A tyrosine sits among the loops that form this site on a 2Fe-2S iron-sulfur cluster-binding protein from Shewanella. It lies in a cysteine-bearing stretch, close to an aspartate and an arginine, and a second stretch of loop adds a run of mostly nonpolar residues. The binder was a helical minibinder of 94 residues.

Target sequence, possibly a single domain of the protein: MLTIKPNVQLKHQDNLSFGCRDGYCGQCRATLHSGQVKLISEPVAMLGKDEILPCCCETVTEIVLEQHGGE

Starting binder sequence: SGVEDKVREKFGDVVAVLPKDAADEMLDMTTDVITKLAKKVIKEGGLDLDMAAKGNASHAIDFAKDNGADATKQRDKFIEAFLEVLTEAIALLS

Co-folded model of the target and the binder:
Amino acid sequence: MLTIKPNVQLKHQDNLSFGCRDGYCGQCRATLHSGQVKLISEPVAMLGKDEILPCCCETVTEIVLEQHGGE
Amino acid sequence: SGVEDKVREKFGDVVAVLPKDAADEMLDMTTDVITKLAKKVIKEGGLDLDMAAKGNASHAIDFAKDNGADATKQRDKFIEAFLEVLTEAIALLS
Repeated sequence: MLTIKPNVQLKHQDNLSFGCRDGYCGQCRATLHSGQVKLISEPVAMLGKDEILPCCCETVTEIVLEQHGGE
Repeated sequence: SGVEDKVREKFGDVVAVLPKDAADEMLDMTTDVITKLAKKVIKEGGLDLDMAAKGNASHAIDFAKDNGADATKQRDKFIEAFLEVLTEAIALLS
């Protein structure tokens, strides 16, 4: 679980894992547990309920998110 | 659509481990992803298609798990089918 401050582009966060950084591979996929984001580019990869692609998002409020995988 | 028909043809064995309603949802999501990705490739070029196939396969396995199925053995078949249908979708939509 990560807490991230408002008004930041998630693609620049060193504590997140990325692949393409262009919305099509889905490797950065994360569950948004609380807070709000806005899209700064178009997500293409598969997303489930309450999921975001951080590489496509900027925080509006403080958020709590959880990345899956990496094991 | 032509992309949907190809997805249903090539991903049938991959989704066979899922209940019918979950399998249909997976096929719809896969069709949407491949259609958007094909259009992005046509417009921009230069995408890493192996990375796209691998990352979306990982989500498909997680989706199957959330629906009570283990699709890990189908990972390579998913990747192969994804790249095949994506190539055909690019040709179709060009």

Every structure here was modelled and every binding outcome predicted from the modelled interface, with nothing measured.

At the start, the target's tyrosine, Y24, was surrounded by binder L37, L47 and A52, and made hydrogen bonds with the backbone of binder D48 and with binder N56. On the binder's second helix, V33 lay against target A45 and M46, K36 lay against target V44, and K40 formed a salt bridge with target D22. On the third helix, M51 covered target G19, C20 and C25, while H59 and D62 met target R29. Each variant was made from the running best and compared with it, and all swaps refer to binder positions.

## Variant 1: A52V

Introducing A52V gave a large decline in predicted binding. Binder A52, on the third helix, had rested its methyl group against target Y24. With valine there, the model could no longer place the binder with confidence, so there were no new contacts to read. Valine branches close to the backbone and probably needed more room than the tyrosine left. The starting design remained the running best.

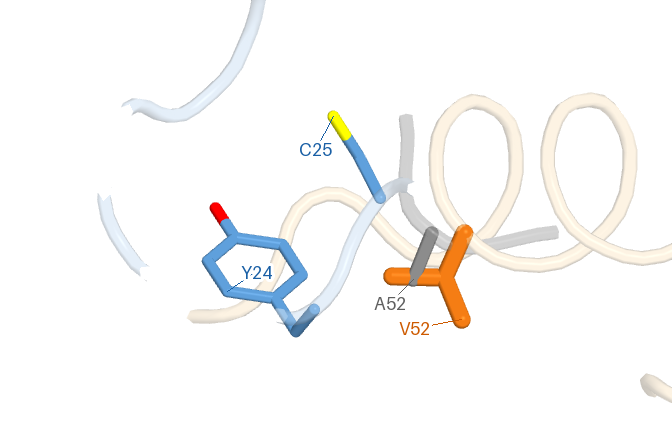
The A52V swap beside target Y24 and C25, with the old side chain in gray, the new one in orange and the target's residues in blue. Each close-up shows one of several predicted models, with close polar atoms joined by dashes; some don't hold up in repeat predictions, and the text doesn't count them.

## Variant 2: K40R

In terms of predicted binding, K40R was a step backward from the running best. Binder K40 had paired with target D22. Arginine kept that salt bridge and added hydrogen bonds to the backbone of target D22 and E42, so the contacts did not explain the decline. Extra hydrogen bonds did not guarantee a better prediction, and lysine stayed.

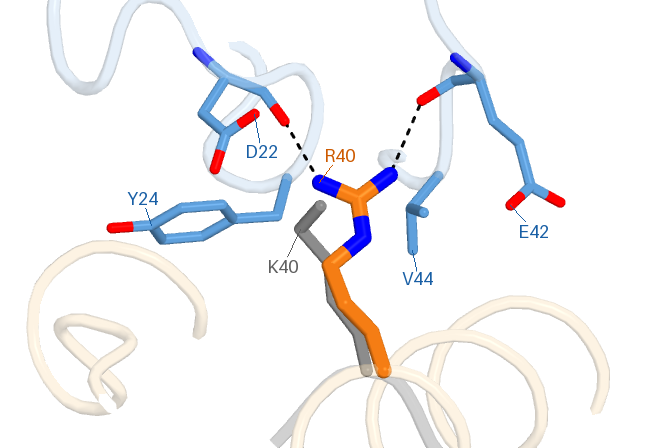
The K40R swap with target D22, Y24, E42 and V44.

## Variant 3: A52V/G55F

When A52V/G55F was applied to the binder, predicted binding went down sharply. Binder A52 had lain against target Y24, and G55, a helical turn further on, had only grazed target C25. Enlarging both left no reliable model of the complex. Since A52V had done the same alone, the phenylalanine could not be judged, except that it offered no rescue.

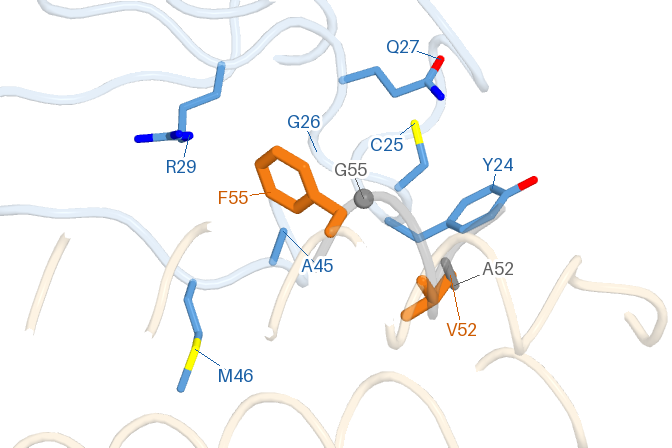
The A52V and G55F swaps near target Y24, C25, Q27 and R29.

## Variant 4: V33G

Introducing V33G brought a steep fall in computed binding. Binder V33 had packed against target A45 and M46, whereas glycine only brushed target V44. Binder K40 picked up contacts with target Y24 and V44, but N56 lost its hydrogen bond to the Y24 backbone and its contact with A45, and D62 lost its salt bridge to target R29. Removing the side chain probably left a nonpolar patch uncovered, and glycine may also have loosened the helix.

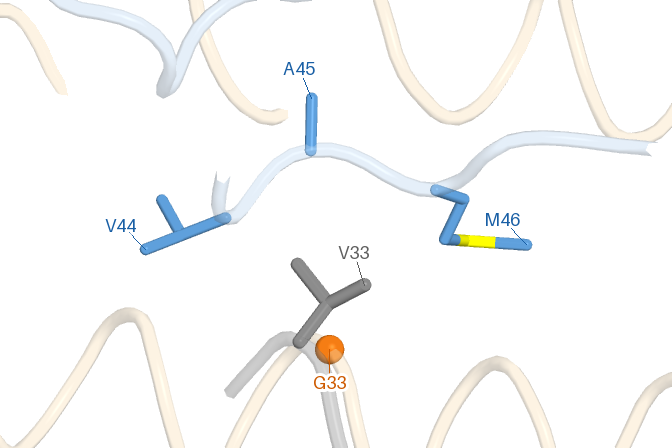
The V33G swap facing target V44, A45 and M46.

## Variant 5: V33L/L86V

For predicted binding, V33L/L86V was an improvement over the running best. Where valine had met target A45 and M46, the longer leucine lay against V44 and M46. Binder position 86, on the fourth helix, had no steady contact with the target before or after. Around target R29, the hydrogen bond from binder H59 and the salt bridge from D62 disappeared, and a hydrogen bond to the backbone of binder G55 appeared.

A better nonpolar fit at position 33 was a plausible cause, though neither swap was tried alone. Both were carried forward in the new running best.

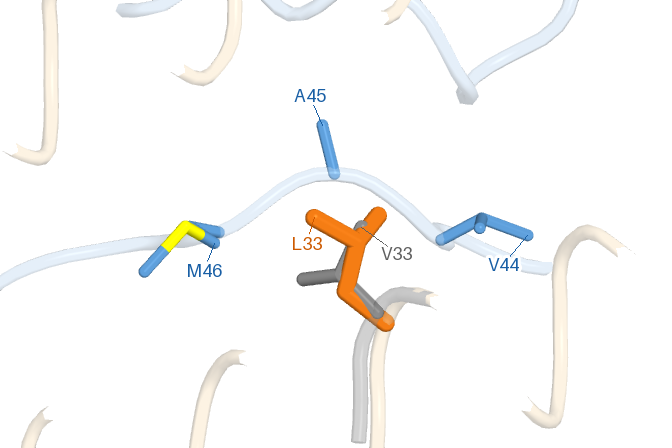
The V33L swap with target V44, A45 and M46.

## Variant 6: N56I

With N56I applied, modelled binding dropped a long way. Binder N56 had hydrogen-bonded to the backbone of target Y24 and M46, linking the two stretches of loop, and had packed on A45 and M46. Isoleucine has no polar group to make those bonds and made only glancing contact with target Y24, C25 and M46.

Binder L33 gained contact with target A45, and target R29 traded binder G55 for its earlier partners, H59 and D62. These changes did not compensate, which suggested that the asparagine's bonds to the target backbone mattered more.

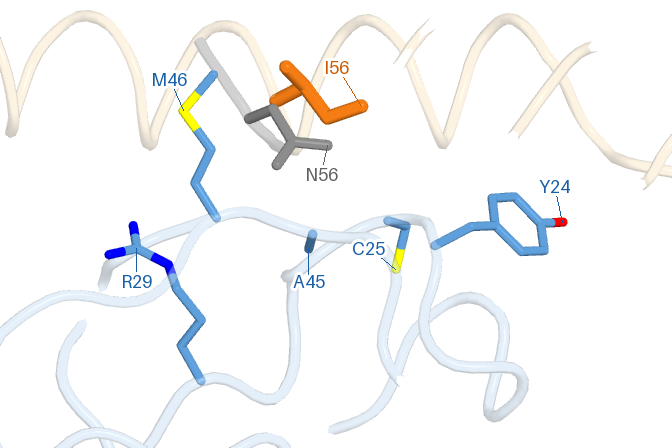
The N56I swap among target Y24, C25, A45 and M46.

## Variant 7: A52D/F78H

Introducing A52D/F78H produced a large decline in predicted binding. Binder A52 had sat against target Y24, and F78, on the fourth helix, had lightly touched target M46. The variant had no trustworthy bound arrangement. Aspartate would have put added bulk and a charge against the tyrosine, and histidine might have disturbed the binder's own packing, but their effects could not be separated.

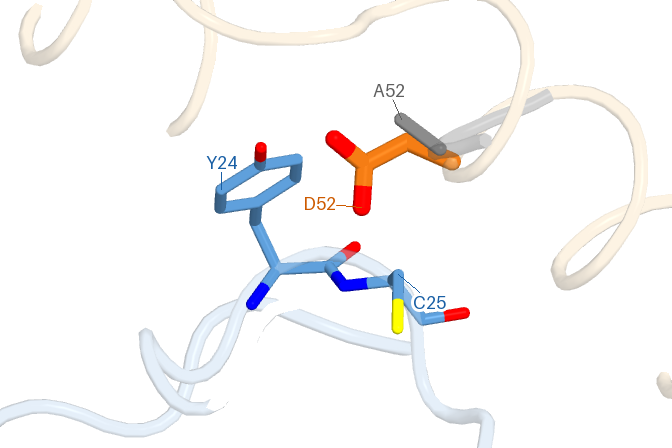
The A52D swap near target Y24 and C25, with the variant laid onto the earlier design's pose.

## Variant 8: K36I

In predicted binding, K36I was a long step backward from the running best. Binder K36 had packed on target V44, and isoleucine did so too. Binder N56 lost its contact with target A45, while binder E44 no longer sat close to the like-charged target D22, which should if anything have helped. The contacts did not account for so large a loss. A more hydrophobic side chain was evidently not enough to improve on lysine beside this valine.

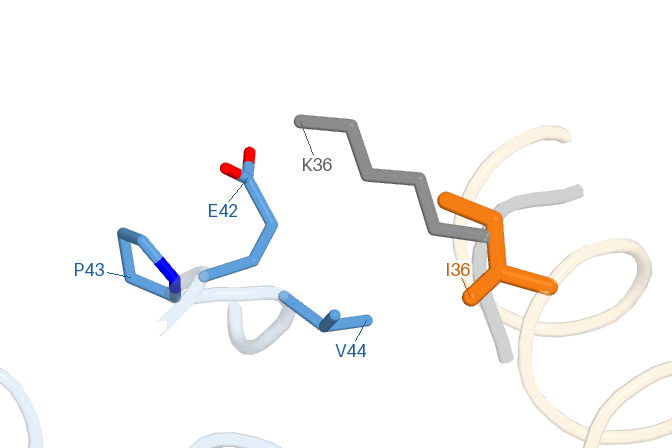
The K36I swap beside target E42, P43 and V44.

## Variant 9: M51W

When M51W was applied, predicted binding fell steeply. Binder M51 had lain across target G19, C20 and C25. Tryptophan kept those contacts and reached Q27, and elsewhere binder K36 gained a salt bridge to target E42, L33 touched target A45 and K40 touched target V44.

However, target Y24 lost both its packing with binder L37 and its backbone hydrogen bond from N56, and binder G55 lost its bond to target R29. The rigid ring system seemed to have shifted the binder off a fit that flexible methionine allowed.

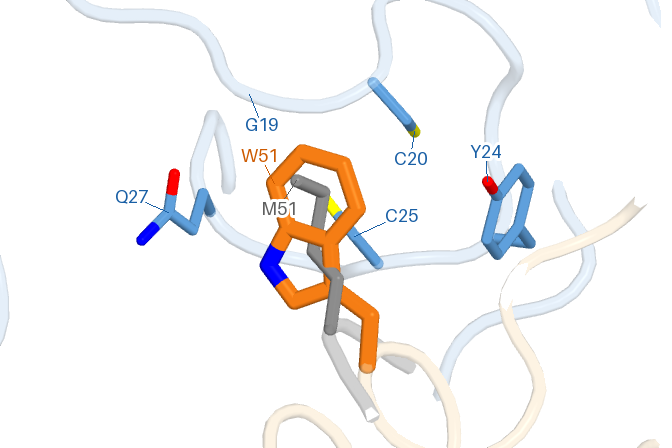
The M51W swap over target G19, C20, C25 and Q27.

## Variant 10: L47M/D48Y

Introducing L47M/D48Y led to a large drop in computed binding. Both positions lie in the binder loop between the second and third helices, where L47 had packed on target Y24 and the D48 backbone had hydrogen-bonded to it. No dependable placement of the binder emerged. The swaps may have reshaped the loop that cradled the tyrosine, though either could have been responsible.

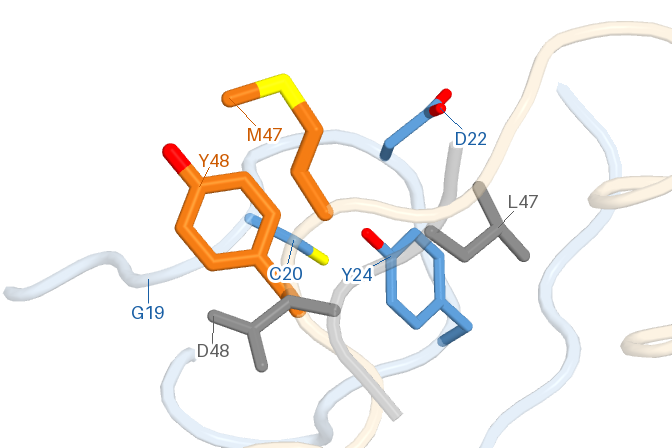
The L47M and D48Y swaps near target G19, C20, D22 and Y24.

## Variant 11: G55M/H59I

As far as predicted binding went, G55M/H59I fell well behind the running best. Binder G55 had hydrogen-bonded to target R29 through its backbone, and H59 had packed on target R29, M46 and L47. With both replaced, the model found no convincing complex. Methionine might have crowded a close approach, or branched isoleucine might have fitted poorly where a flat ring had been, and the pair did not show which.

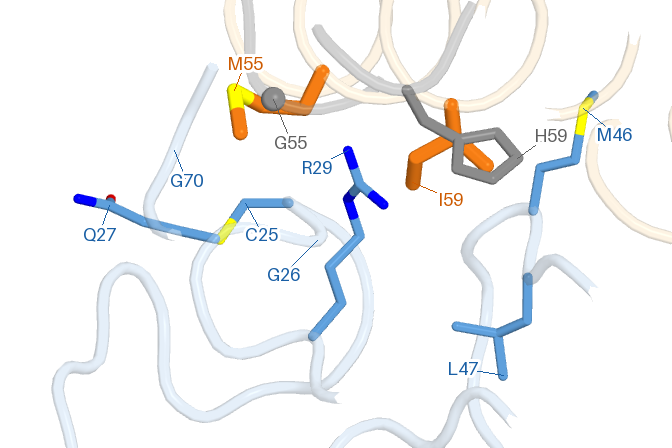
The G55M and H59I swaps with target C25, Q27, R29, M46 and L47.

## Variant 12: M51G

Once M51G was applied, predicted binding went down. The methionine's cover over target G19, C20 and C25 gave way to faint contact with C25 and Q27. Binder K40 and D48 gained packing on target Y24, and N56 gained a hydrogen bond to target R29, without making up the difference. The loss was smaller than with tryptophan, suggesting that leaving this surface bare cost less than overfilling it.

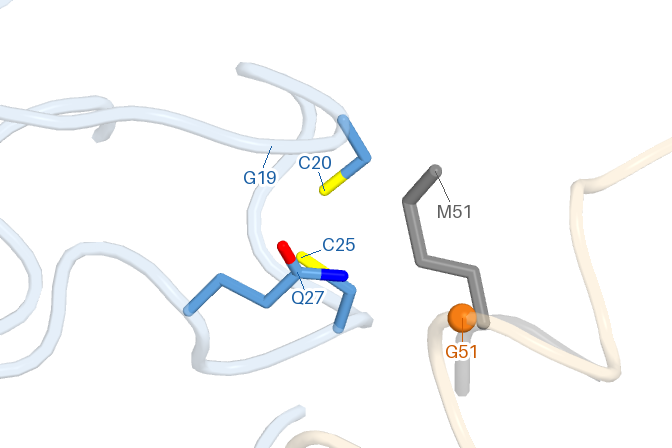
The M51G swap facing target G19, C20, C25 and Q27.

## Variant 13: A52S/N56L

Introducing A52S/N56L gave a severe decline in modelled binding, and the binder's position became uncertain. Serine put a hydroxyl where binder A52 had met target Y24, and leucine removed the amide that had bonded to the backbone of target Y24 and M46. The result fitted the earlier losses at both positions, but did not show whether serine alone would have been tolerated.

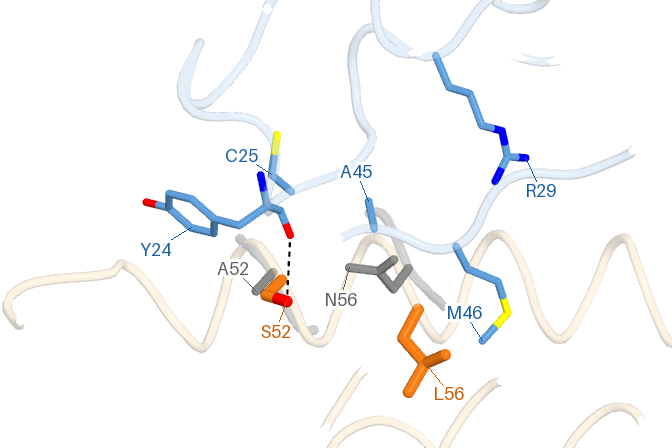
The A52S and N56L swaps among target Y24, C25, A45 and M46.

## Variant 14: K36E/K40A

In terms of predicted binding, K36E/K40A was a major step backward. Glutamate at binder position 36 still packed on target V44, but alanine at 40 lost the salt bridge to target D22 and made no lasting contact. Binder N56 also came away from target A45. Together the swaps removed positive charge and added negative charge near target D22 and E42, a likely poor match, although neither swap's share was isolated.

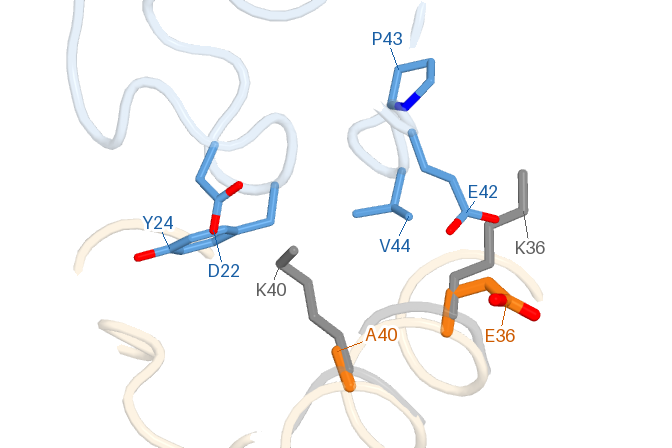
The K36E and K40A swaps opposite target D22, E42 and V44.

## Variant 15: K40N

When K40N was applied, computed binding went far down. The shorter, neutral asparagine gave up the salt bridge to target D22 and only skimmed target V44. Binder L37 gained contact with V44, and binder E44 was no longer close to D22, yet neither change offset the loss. Arginine had also cost something here, but less, which pointed to a need for positive charge with lysine as the preferred form.

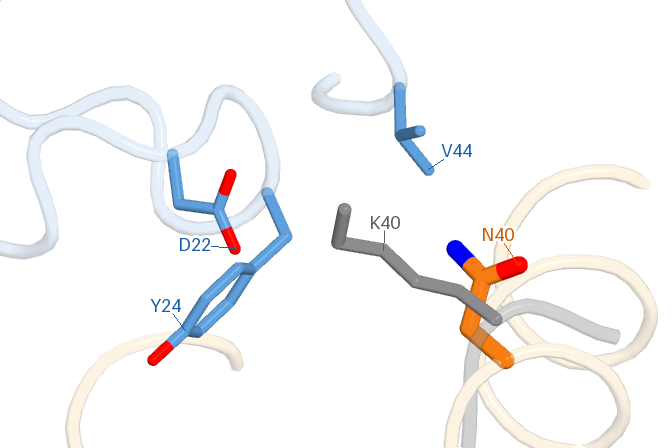
The K40N swap with target D22, Y24 and V44.

## Variant 16: H59F

Introducing H59F gave an improvement in predicted binding. Binder H59 had packed on target R29, M46 and L47, and phenylalanine kept those contacts while extending to target G48. The histidine had already stopped hydrogen-bonding to R29 in the running best, so there was no such bond to sacrifice. A slightly larger, nonpolar ring probably suited the methionine, the leucine and the arginine's long side chain better. H59F joined V33L/L86V in the new running best.

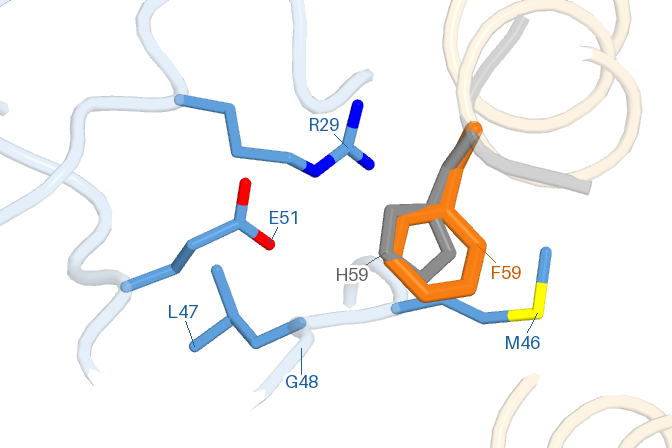
The H59F swap against target R29, M46, L47 and G48.

## Variant 17: L33I/K36P

For modelled binding, L33I/K36P was a step down from the running best. Isoleucine kept the leucine's contacts with target V44 and M46 and added A45, while proline hardly reached V44, where binder K36 had packed. Binder K40 gained packing and a hydrogen bond with target D22, and D62 regained its salt bridge to target R29.

Against that, binder G55 lost its bond to R29 and N56 lost its bond to the backbone of target Y24. Proline may have distorted the second helix, but the isoleucine could not be ruled out as a cause.

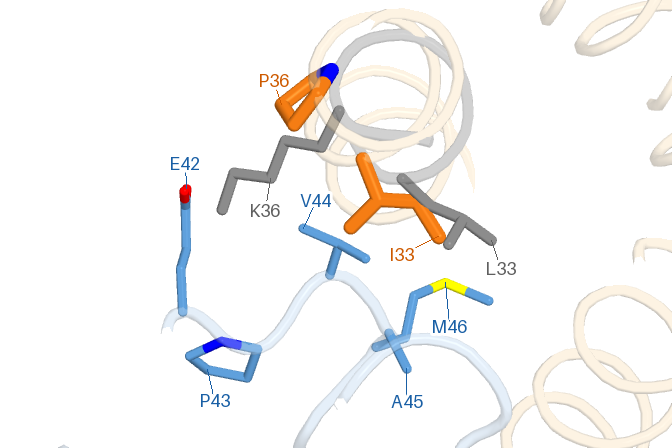
The L33I and K36P swaps along target P43, V44, A45 and M46.

## Variant 18: D48V/N56F

With D48V/N56F applied, predicted binding went down. Valine kept the hydrogen bond from binder position 48 to target Y24, as a backbone bond allows. Phenylalanine packed on target M46 but could not replace the asparagine's bonds to the Y24 and M46 backbone.

New polar contacts joined the binder M51 backbone to target Q27, and binder S58 and D62 to target R29. Meanwhile binder M26 left target M46, G55 left R29, and F59 left target G48. Losing the amide was a likely cause, though the swaps were not separated and the decline was milder than with N56I.

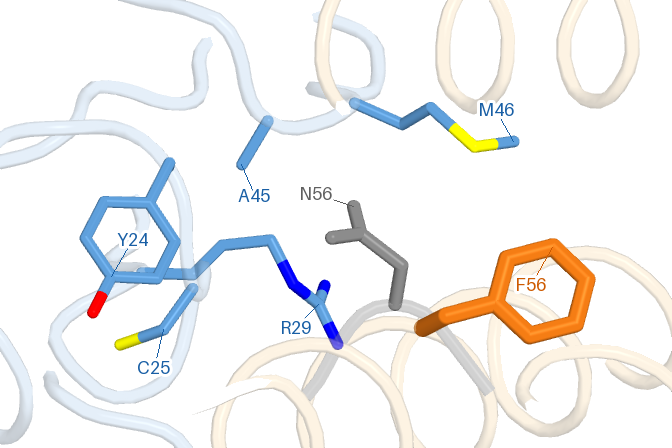
The N56F swap among target Y24, C25, A45 and M46.

## Variant 19: M51N/G55E

Introducing M51N/G55E brought a decline in predicted binding. Asparagine gave up the methionine's packing on target G19, C20 and C25, keeping only a light touch on C25 and Q27. Glutamate packed on target Q27, and the backbone bond from position 55 to target R29 was gone.

Binder K40 gained contact with target Y24 and A52 with target C25, while N56 moved its hydrogen bond from the Y24 backbone to that of C25 and left A45. The result resembled M51G, so lost cover at position 51 might have sufficed, leaving the glutamate's effect unknown.

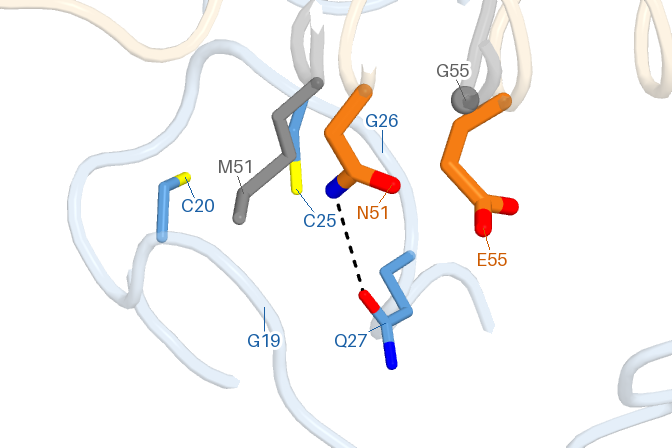
The M51N and G55E swaps near target G19, C20, C25 and Q27.

## The best design

The best design overall was variant 16, carrying V33L/H59F/L86V. Its predicted binding was far better than that of the starting design, and its interface was modelled with confidence.

Final binder sequence: SGVEDKVREKFGDVVAVLPKDAADEMLDMTTDLITKLAKKVIKEGGLDLDMAAKGNASFAIDFAKDNGADATKQRDKFIEAFLEVVTEAIALLS

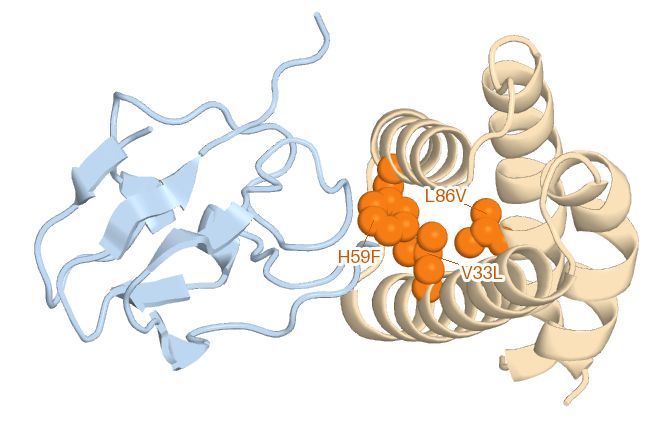
The whole final complex, with the target in pale blue, the binder in pale orange and the side chains that differ from the start as orange spheres.

## What this target wants

The predictions favored nonpolar cover around target M46, supplied by binder M26, M29, L33, F59 and F78. Phenylalanine did better than histidine at 59. Position 33 needed a hydrophobic side chain, and the best design had leucine there, introduced together with L86V.

Around target Y24, they favored keeping the close fit of binder L37, L47, the D48 backbone and a small alanine at 52. Asparagine was preferred at 56, where it bonded to the backbone of both target Y24 and M46, and flexible methionine at 51, over target G19, C20 and C25. Lysine was preferred at 40, opposite target D22, and at 36, against target V44. Glycine remained at 55, though its replacements were only tried alongside other swaps.

The models argued against added bulk at 52, hydrophobic replacements at 56, tryptophan at 51, glycine at 33 or 51, and loss of the positive charge at 40. They also gave little reason to chase extra polar contacts, since the salt bridge from binder D62 to target R29 was absent from the best design and returned in several variants predicted to bind less well.